Mutations in a minibinder against the bacterial PTS sugar transporter subunit IIA

Target sequence: MRIWKLIETKDIFLNMTIPDKDAIIRYIAETCKNHGIVADQELLYQGLQQREQTMSTGIGNGIAIPHTTNPEASQPTVIFIHLKKPVDFESIDNRPVDIIVAIVIPDEQINLHLQILARISRLCSKPDFLESIRCANSPESLHDIIREMEEKLVNY

Starting binder sequence: NHLRKRALKFAKDLEKKFKESGNKYYEEIIEDIEEIIKYLKKNKGASRKKLEEIMIELRILRLIL

Computed backbone of the complex, before any changes:
Amino acid sequence: MRIWKLIETKDIFLNMTIPDKDAIIRYIAETCKNHGIVADQELLYQGLQQREQTMSTGIGNGIAIPHTTNPEASQPTVIFIHLKKPVDFESIDNRPVDIIVAIVIPDEQINLHLQILARISRLCSKPDFLESIRCANSPESLHDIIREMEEKLVNY
Amino acid sequence: NHLRKRALKFAKDLEKKFKESGNKYYEEIIEDIEEIIKYLKKNKGASRKKLEEIMIELRILRLIL
């Protein structure tokens, strides 16, 4: 599975100003509604919030990975957000987050959900990848970088 | 060397948790963790940069649980 094939340039948001964690989660749900992935953005928002309440998806180094399954989701969706100003995401390292990688998966596709998270872990573990997100000039250039870096992933 | 030992302990603990779940859909994740364990055992001189990358990867894989 290659996640770059799931990412569309319309799902890449660079240099965004979003005031707090709750607003970020609402923005993800709103984006999915506006793109026709879901009809009920509040249902999606609640799913993302409930996952966050179990354990923050802010895993350190300025990155958070909000994720959920959803019964309405028409397709797997990966959304990239680079924040101009880092936001408190209750991350495990107590540092604010400037990179959001959001994942919304149709309920029936649990295997795909696991595969996407595993691929995201490989990419987001690379400092060069995180820096590429922070320095990207356009959604199109970032998409190209994501594709190139995912295609170069090697086993340990 | 201290970071390598922490990473190895984290990977082993995480592999155990994925195996204990009994979820057959975790097989590929378990294989990825086993490759990390093999790498850490074989590469006692691994750089701090590489070890930090491994720590981040393990933290993200933990989100799956």

The target site comprised a helical stretch from N111 to S125, loop residues including T57, I59 and I65, the strand residue H67, and the C-terminal Y156. The binder met it with helices 2 and 3. All structures and binding outcomes here were computed, and none was measured.

1. I36D put an acid in helix 2, where isoleucine had rested against target Y156. The mutation left the binder's predicted stickiness about the same, and the start remained the best design so far. D36 made no lasting contact, and binder Y39 and K50 also left Y156. K50 no longer sat near the like-charged target K126, which may have offset the lost packing.

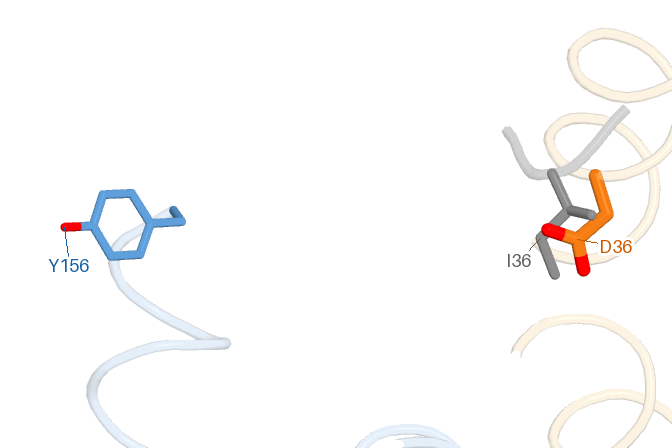
I36D beside target Y156, with the old side chain gray, the new one orange and target residues blue. Dashes in these pictures mark polar contacts in a single prediction; a bond that most other predictions lack is treated as absent in the text.

2. D32R+E57L+L63G changed both helices. D32 had grazed target A118. E57 had touched target S121, formed a salt bridge with R122 and hydrogen-bonded to Y156. L63 had nestled among target T57, I59, I65 and H67, with a backbone hydrogen bond to R51. With these mutations, the binder was expected to bind far less tightly, and they were dropped. No reliable complex emerged. Losing both the salt bridge and the leucine's packing was a plausible cause.

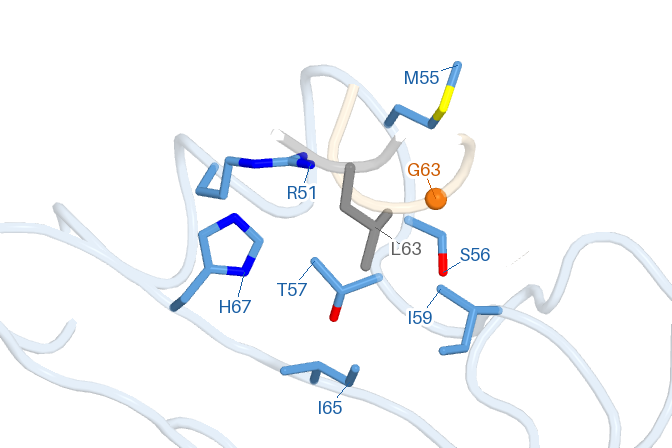
L63G with target R51, M55, S56, T57, I59, I65 and H67.

3. E53M+I56Y+L63Q altered helix 3. E53 had paired with target K126 and touched S125 and P127, I56 had met target N61 and S125, and L63 had filled the patch around target I65. Binding was predicted to be much poorer, so the start was retained. The variant could not be placed with confidence. Polar glutamine may have suited the largely nonpolar patch badly, though the lost charge pair or bulky tyrosine could also have mattered.

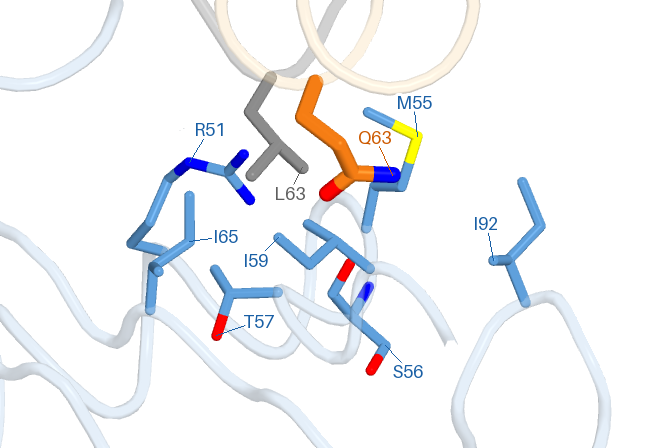
L63Q with target R51, T57, I59, I65 and neighbors.

4. D32Q replaced the helix 2 aspartate that had only brushed target A118. In short, predicted binding was far better, and this became the best design so far. Q32 hydrogen-bonded to target S121 and lay against R122. Binder I56 also gained contact with target I59, and binder I60 with target I120. The longer, neutral side chain apparently reached a partner that aspartate could not, perhaps settling helix 3 as well.

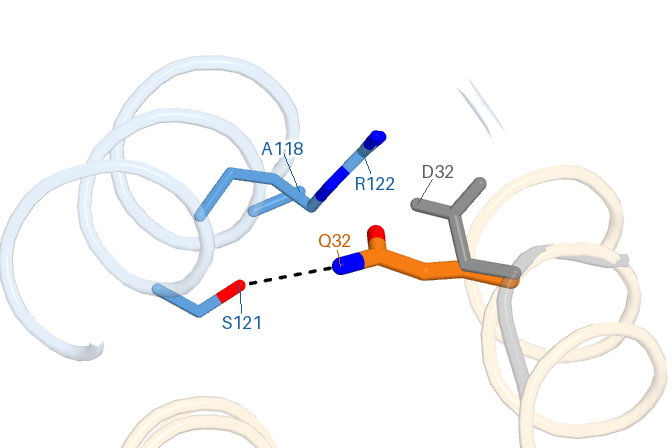
D32Q with target A118, S121 and R122.

5. Y25L+I36K+E57F was built on the D32Q design. Y25 had touched target I110 and N111, I36 had touched target Y156, and E57 had bonded to target R122 and Y156. The set rendered the modelled binder far less sticky and was discarded. L25 met target N111 and L114, while K36 found no stable partner. F57 lay against target S121 and R122, with a backbone hydrogen bond to S121, and binder Q32 lost its own bond to that serine. Phenylalanine could not supply glutamate's polar bonds, which probably contributed.

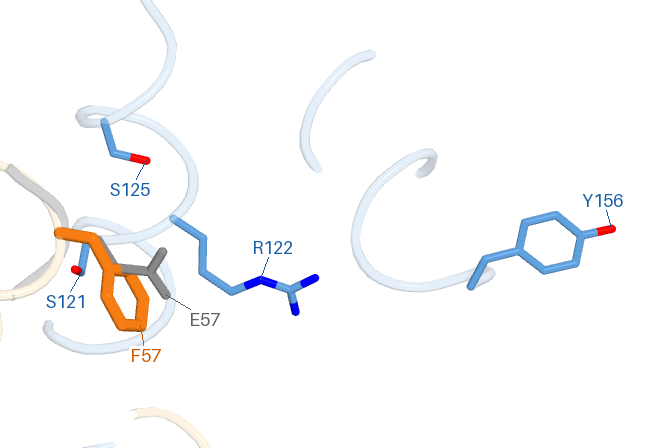
E57F with target S121, R122, S125 and Y156.

6. Y25D+Q32E+L61F changed three residues facing the target's helical stretch: Y25 at I110 and N111, Q32 at S121 and R122, and L61 at A118 and S121. This variant was expected to bind much less tightly and was not kept. D25 retained both neighbors, but E32 only skimmed target A118, and F61 touched A118 alone. The helix 3 contacts gained with D32Q disappeared. Since glutamate matches glutamine in length, position 32 seemed to need the amide as well as the reach, although that mutation was not isolated.

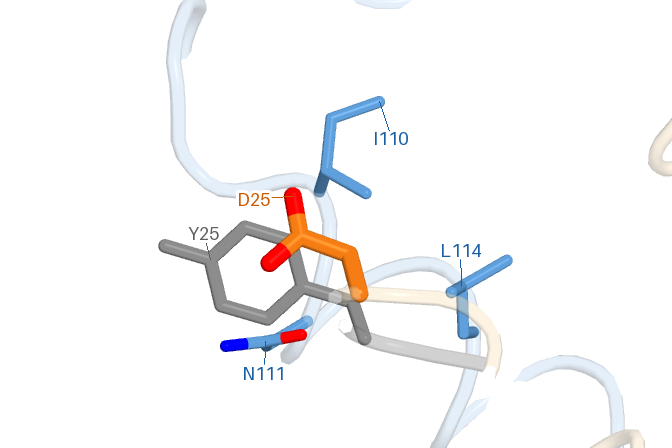
Y25D with target I110, N111 and L114.

7. L61N replaced the helix 3 leucine lying against target A118 and S121. With this one change, computed binding was far poorer, and leucine stayed. No dependable binding arrangement was found. Asparagine is smaller, polar and less favorable in helices, so it probably weakened both the nonpolar contact and the helix presenting it.

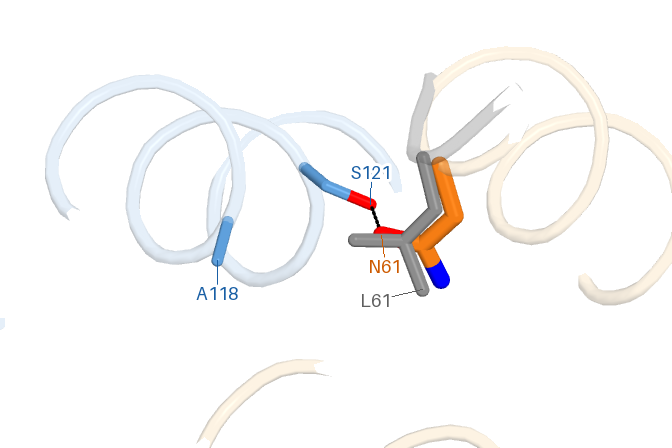
L61N with target A118 and S121.

8. Q32V+E35T+I60S removed the glutamine bonded to target S121, a glutamate touching target Y156, and an isoleucine set among target I59, I65, I120 and S121. The prediction, in brief, was much worse binding, and the variant was set aside. Its position on the target was too uncertain to assign contacts. Serine likely left the isoleucine cluster unfilled, and valine could not make glutamine's hydrogen bond.

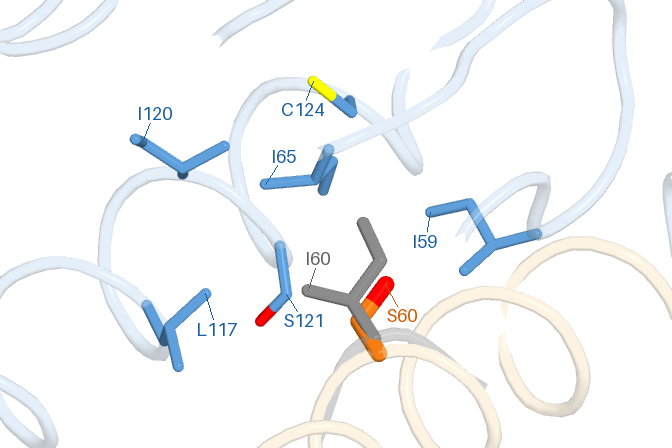
I60S with target I59, I65, L117, I120, S121 and C124.

9. K49R exchanged a helix 3 lysine that had scarcely reached target P127. It made the binder neither more nor less sticky in the prediction, so the D32Q design stood. R49 formed a salt bridge with target D128. Such a pair at the rim may have gained little because water competes for exposed charges.

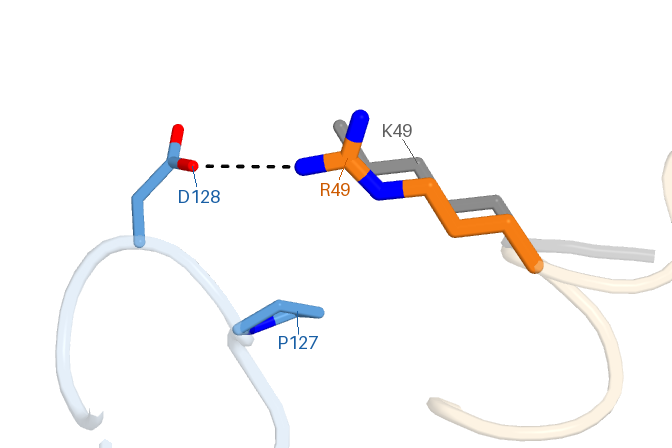
K49R with target P127 and D128.

10. K9R changed a helix 1 residue with no persistent target contact. The binder was expected to bind about as tightly, and the mutation was not adopted. R9 also stayed clear of the target, as suited a charge-preserving swap away from the interface.

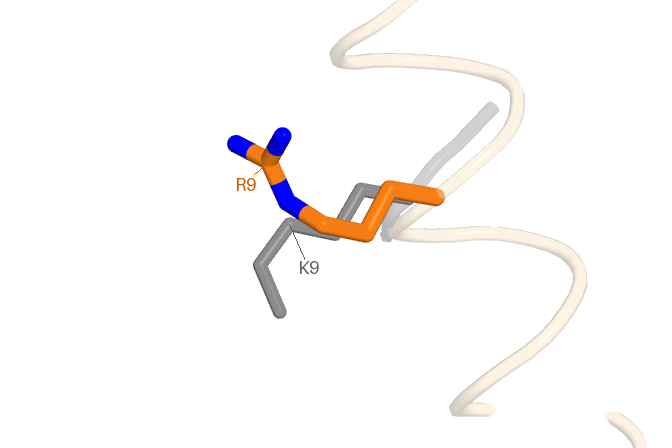
K9R, with no target residue near enough to draw.

11. A7V+K24P+E28D altered one position in helix 1 and two in helix 2. Only E28 had reached the target, glancing off Q115. Binding was predicted to be comparable, and the best design so far was unchanged. None of the new residues held a contact. Binder I56 picked up target G60, apparently to little effect.

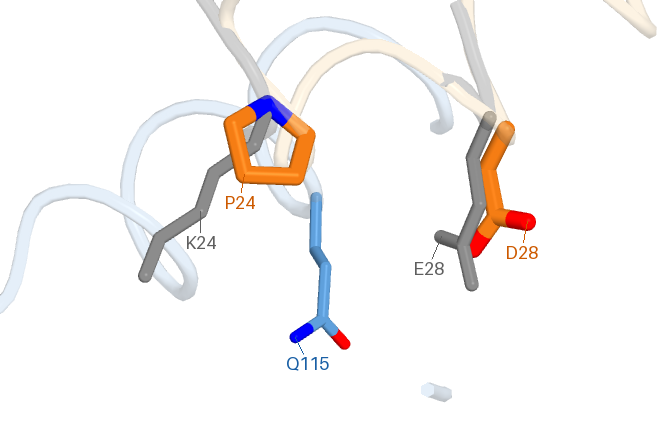
E28D and K24P with target Q115.

12. K24P alone replaced a helix 2 lysine that had no regular partner on the target. The short version was no appreciable change in predicted binding, and it was not carried forward. P24 likewise made no contact. Proline often disrupts helices but may have been tolerated near the start of this one.

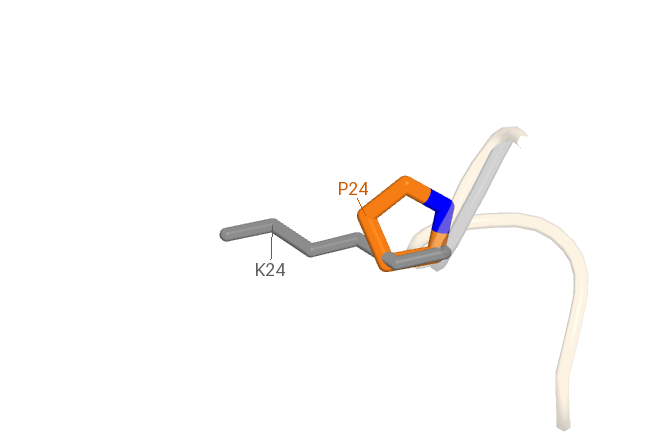
K24P, with no target residue within drawing range.

13. Q32N+E35S+L63I shortened the residues at target S121 and Y156, respectively, and reshaped the leucine at target T57, I59, I65 and H67. These mutations made the modelled binder far less sticky and were rejected. N32 and S35 only grazed target Y156. I63 had the backbone bond to target R51 but traded T57 for M55. Binder E57 gained packing against target R122, while binder R59 lost its hydrogen bond to the target I59 backbone, and the helix 3 contacts gained with D32Q vanished. Asparagine was probably too short for S121, though its share of the loss was unresolved.

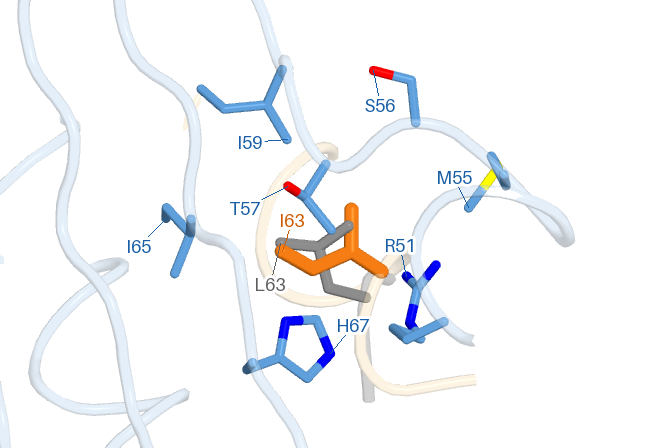
L63I with target R51, M55, S56, T57, I59, I65 and H67.

14. R4Y+K49R+E52D changed helices 1 and 3. R4 and E52 had held no target contact, and K49 had brushed target P127. With these mutations, the binder was expected to bind more tightly, and it became the best design so far. None of the new residues engaged the target steadily, so the contacts did not explain the gain. K49R alone had been neutral, suggesting a role for the other mutations or the combination.

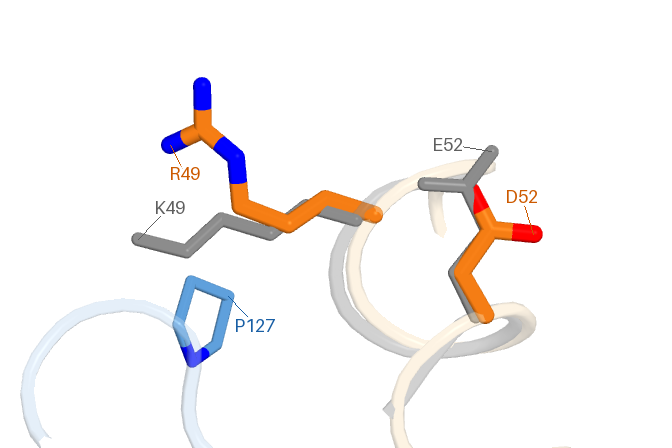
K49R and E52D with target P127.

15. F10Y, made on that new design, added a hydroxyl to a helix 1 ring with no lasting target contact. Computed binding was comparable, and phenylalanine was retained. Y10 remained off the interface. Binder R62 gained contact with target M55, seemingly without benefit.

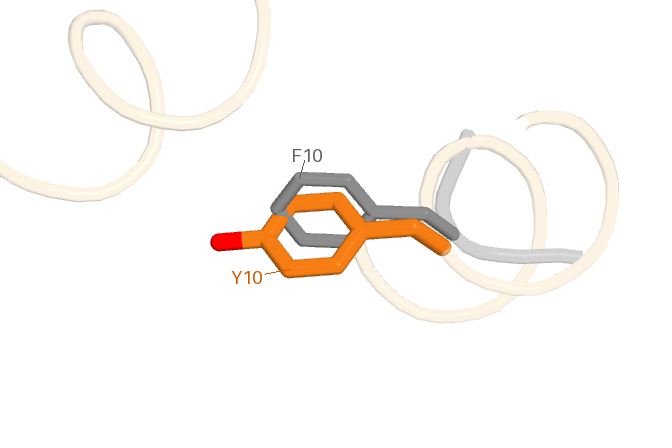
F10Y, with no target residue close enough to show.

16. E28A+Y39Q+L63K replaced the glutamate skimming target Q115, the tyrosine against target Y156, and the leucine beside target I59 and I65. In short, predicted binding was far worse, and the variant was dropped. No trustworthy pose was obtained. Placing a charge in the leucine's patch was probably costly, and losing the aromatic contact may have added to it.

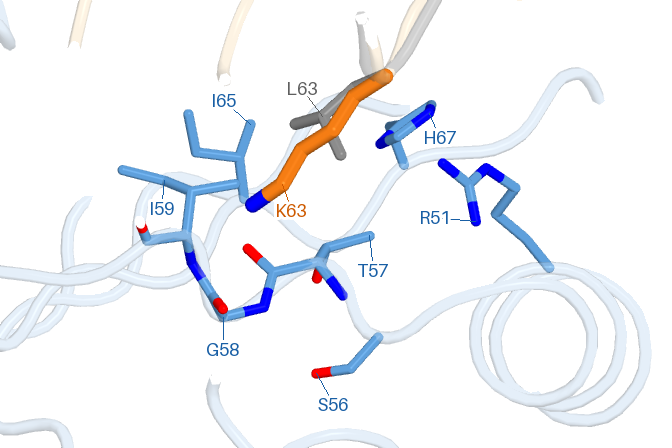
L63K, overlaid on the earlier design's pose, with target R51, T57, I59, I65, H67 and neighbors.

The best design overall was variant 14, carrying R4Y+D32Q+K49R+E52D. It was predicted to bind far better than the start, with a confidently modelled interface.

Final binder sequence: NHLYKRALKFAKDLEKKFKESGNKYYEEIIEQIEEIIKYLKKNKGASRRKLDEIMIELRILRLIL

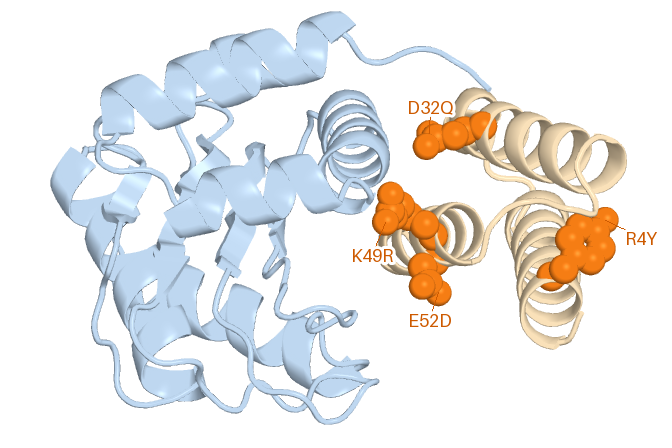
The whole final complex, with the target pale blue, the binder pale orange and side chains that differ from the start as orange spheres.

The predictions favored a nonpolar face on binder helix 3: I60 in the target's isoleucine cluster, L61 against target A118, and L63 between target T57, I59, I65 and H67. Beside this face, they favored a long, neutral amide at binder position 32 to reach target S121, and glutamates at 53 and 57 to pair with target K126 and R122. Single mutations supported Q32 and L61, while the other preferences were inferred from combined changes.

The changes to avoid were small or polar residues on the nonpolar face, loss of those glutamates, and shorter or acidic side chains at 32. Even nonpolar replacements for L61 and L63 appeared only in variants with much poorer predicted binding. Binder I36 and the tested positions away from the interface were more forgiving, and an added salt bridge at the rim brought no predicted gain by itself.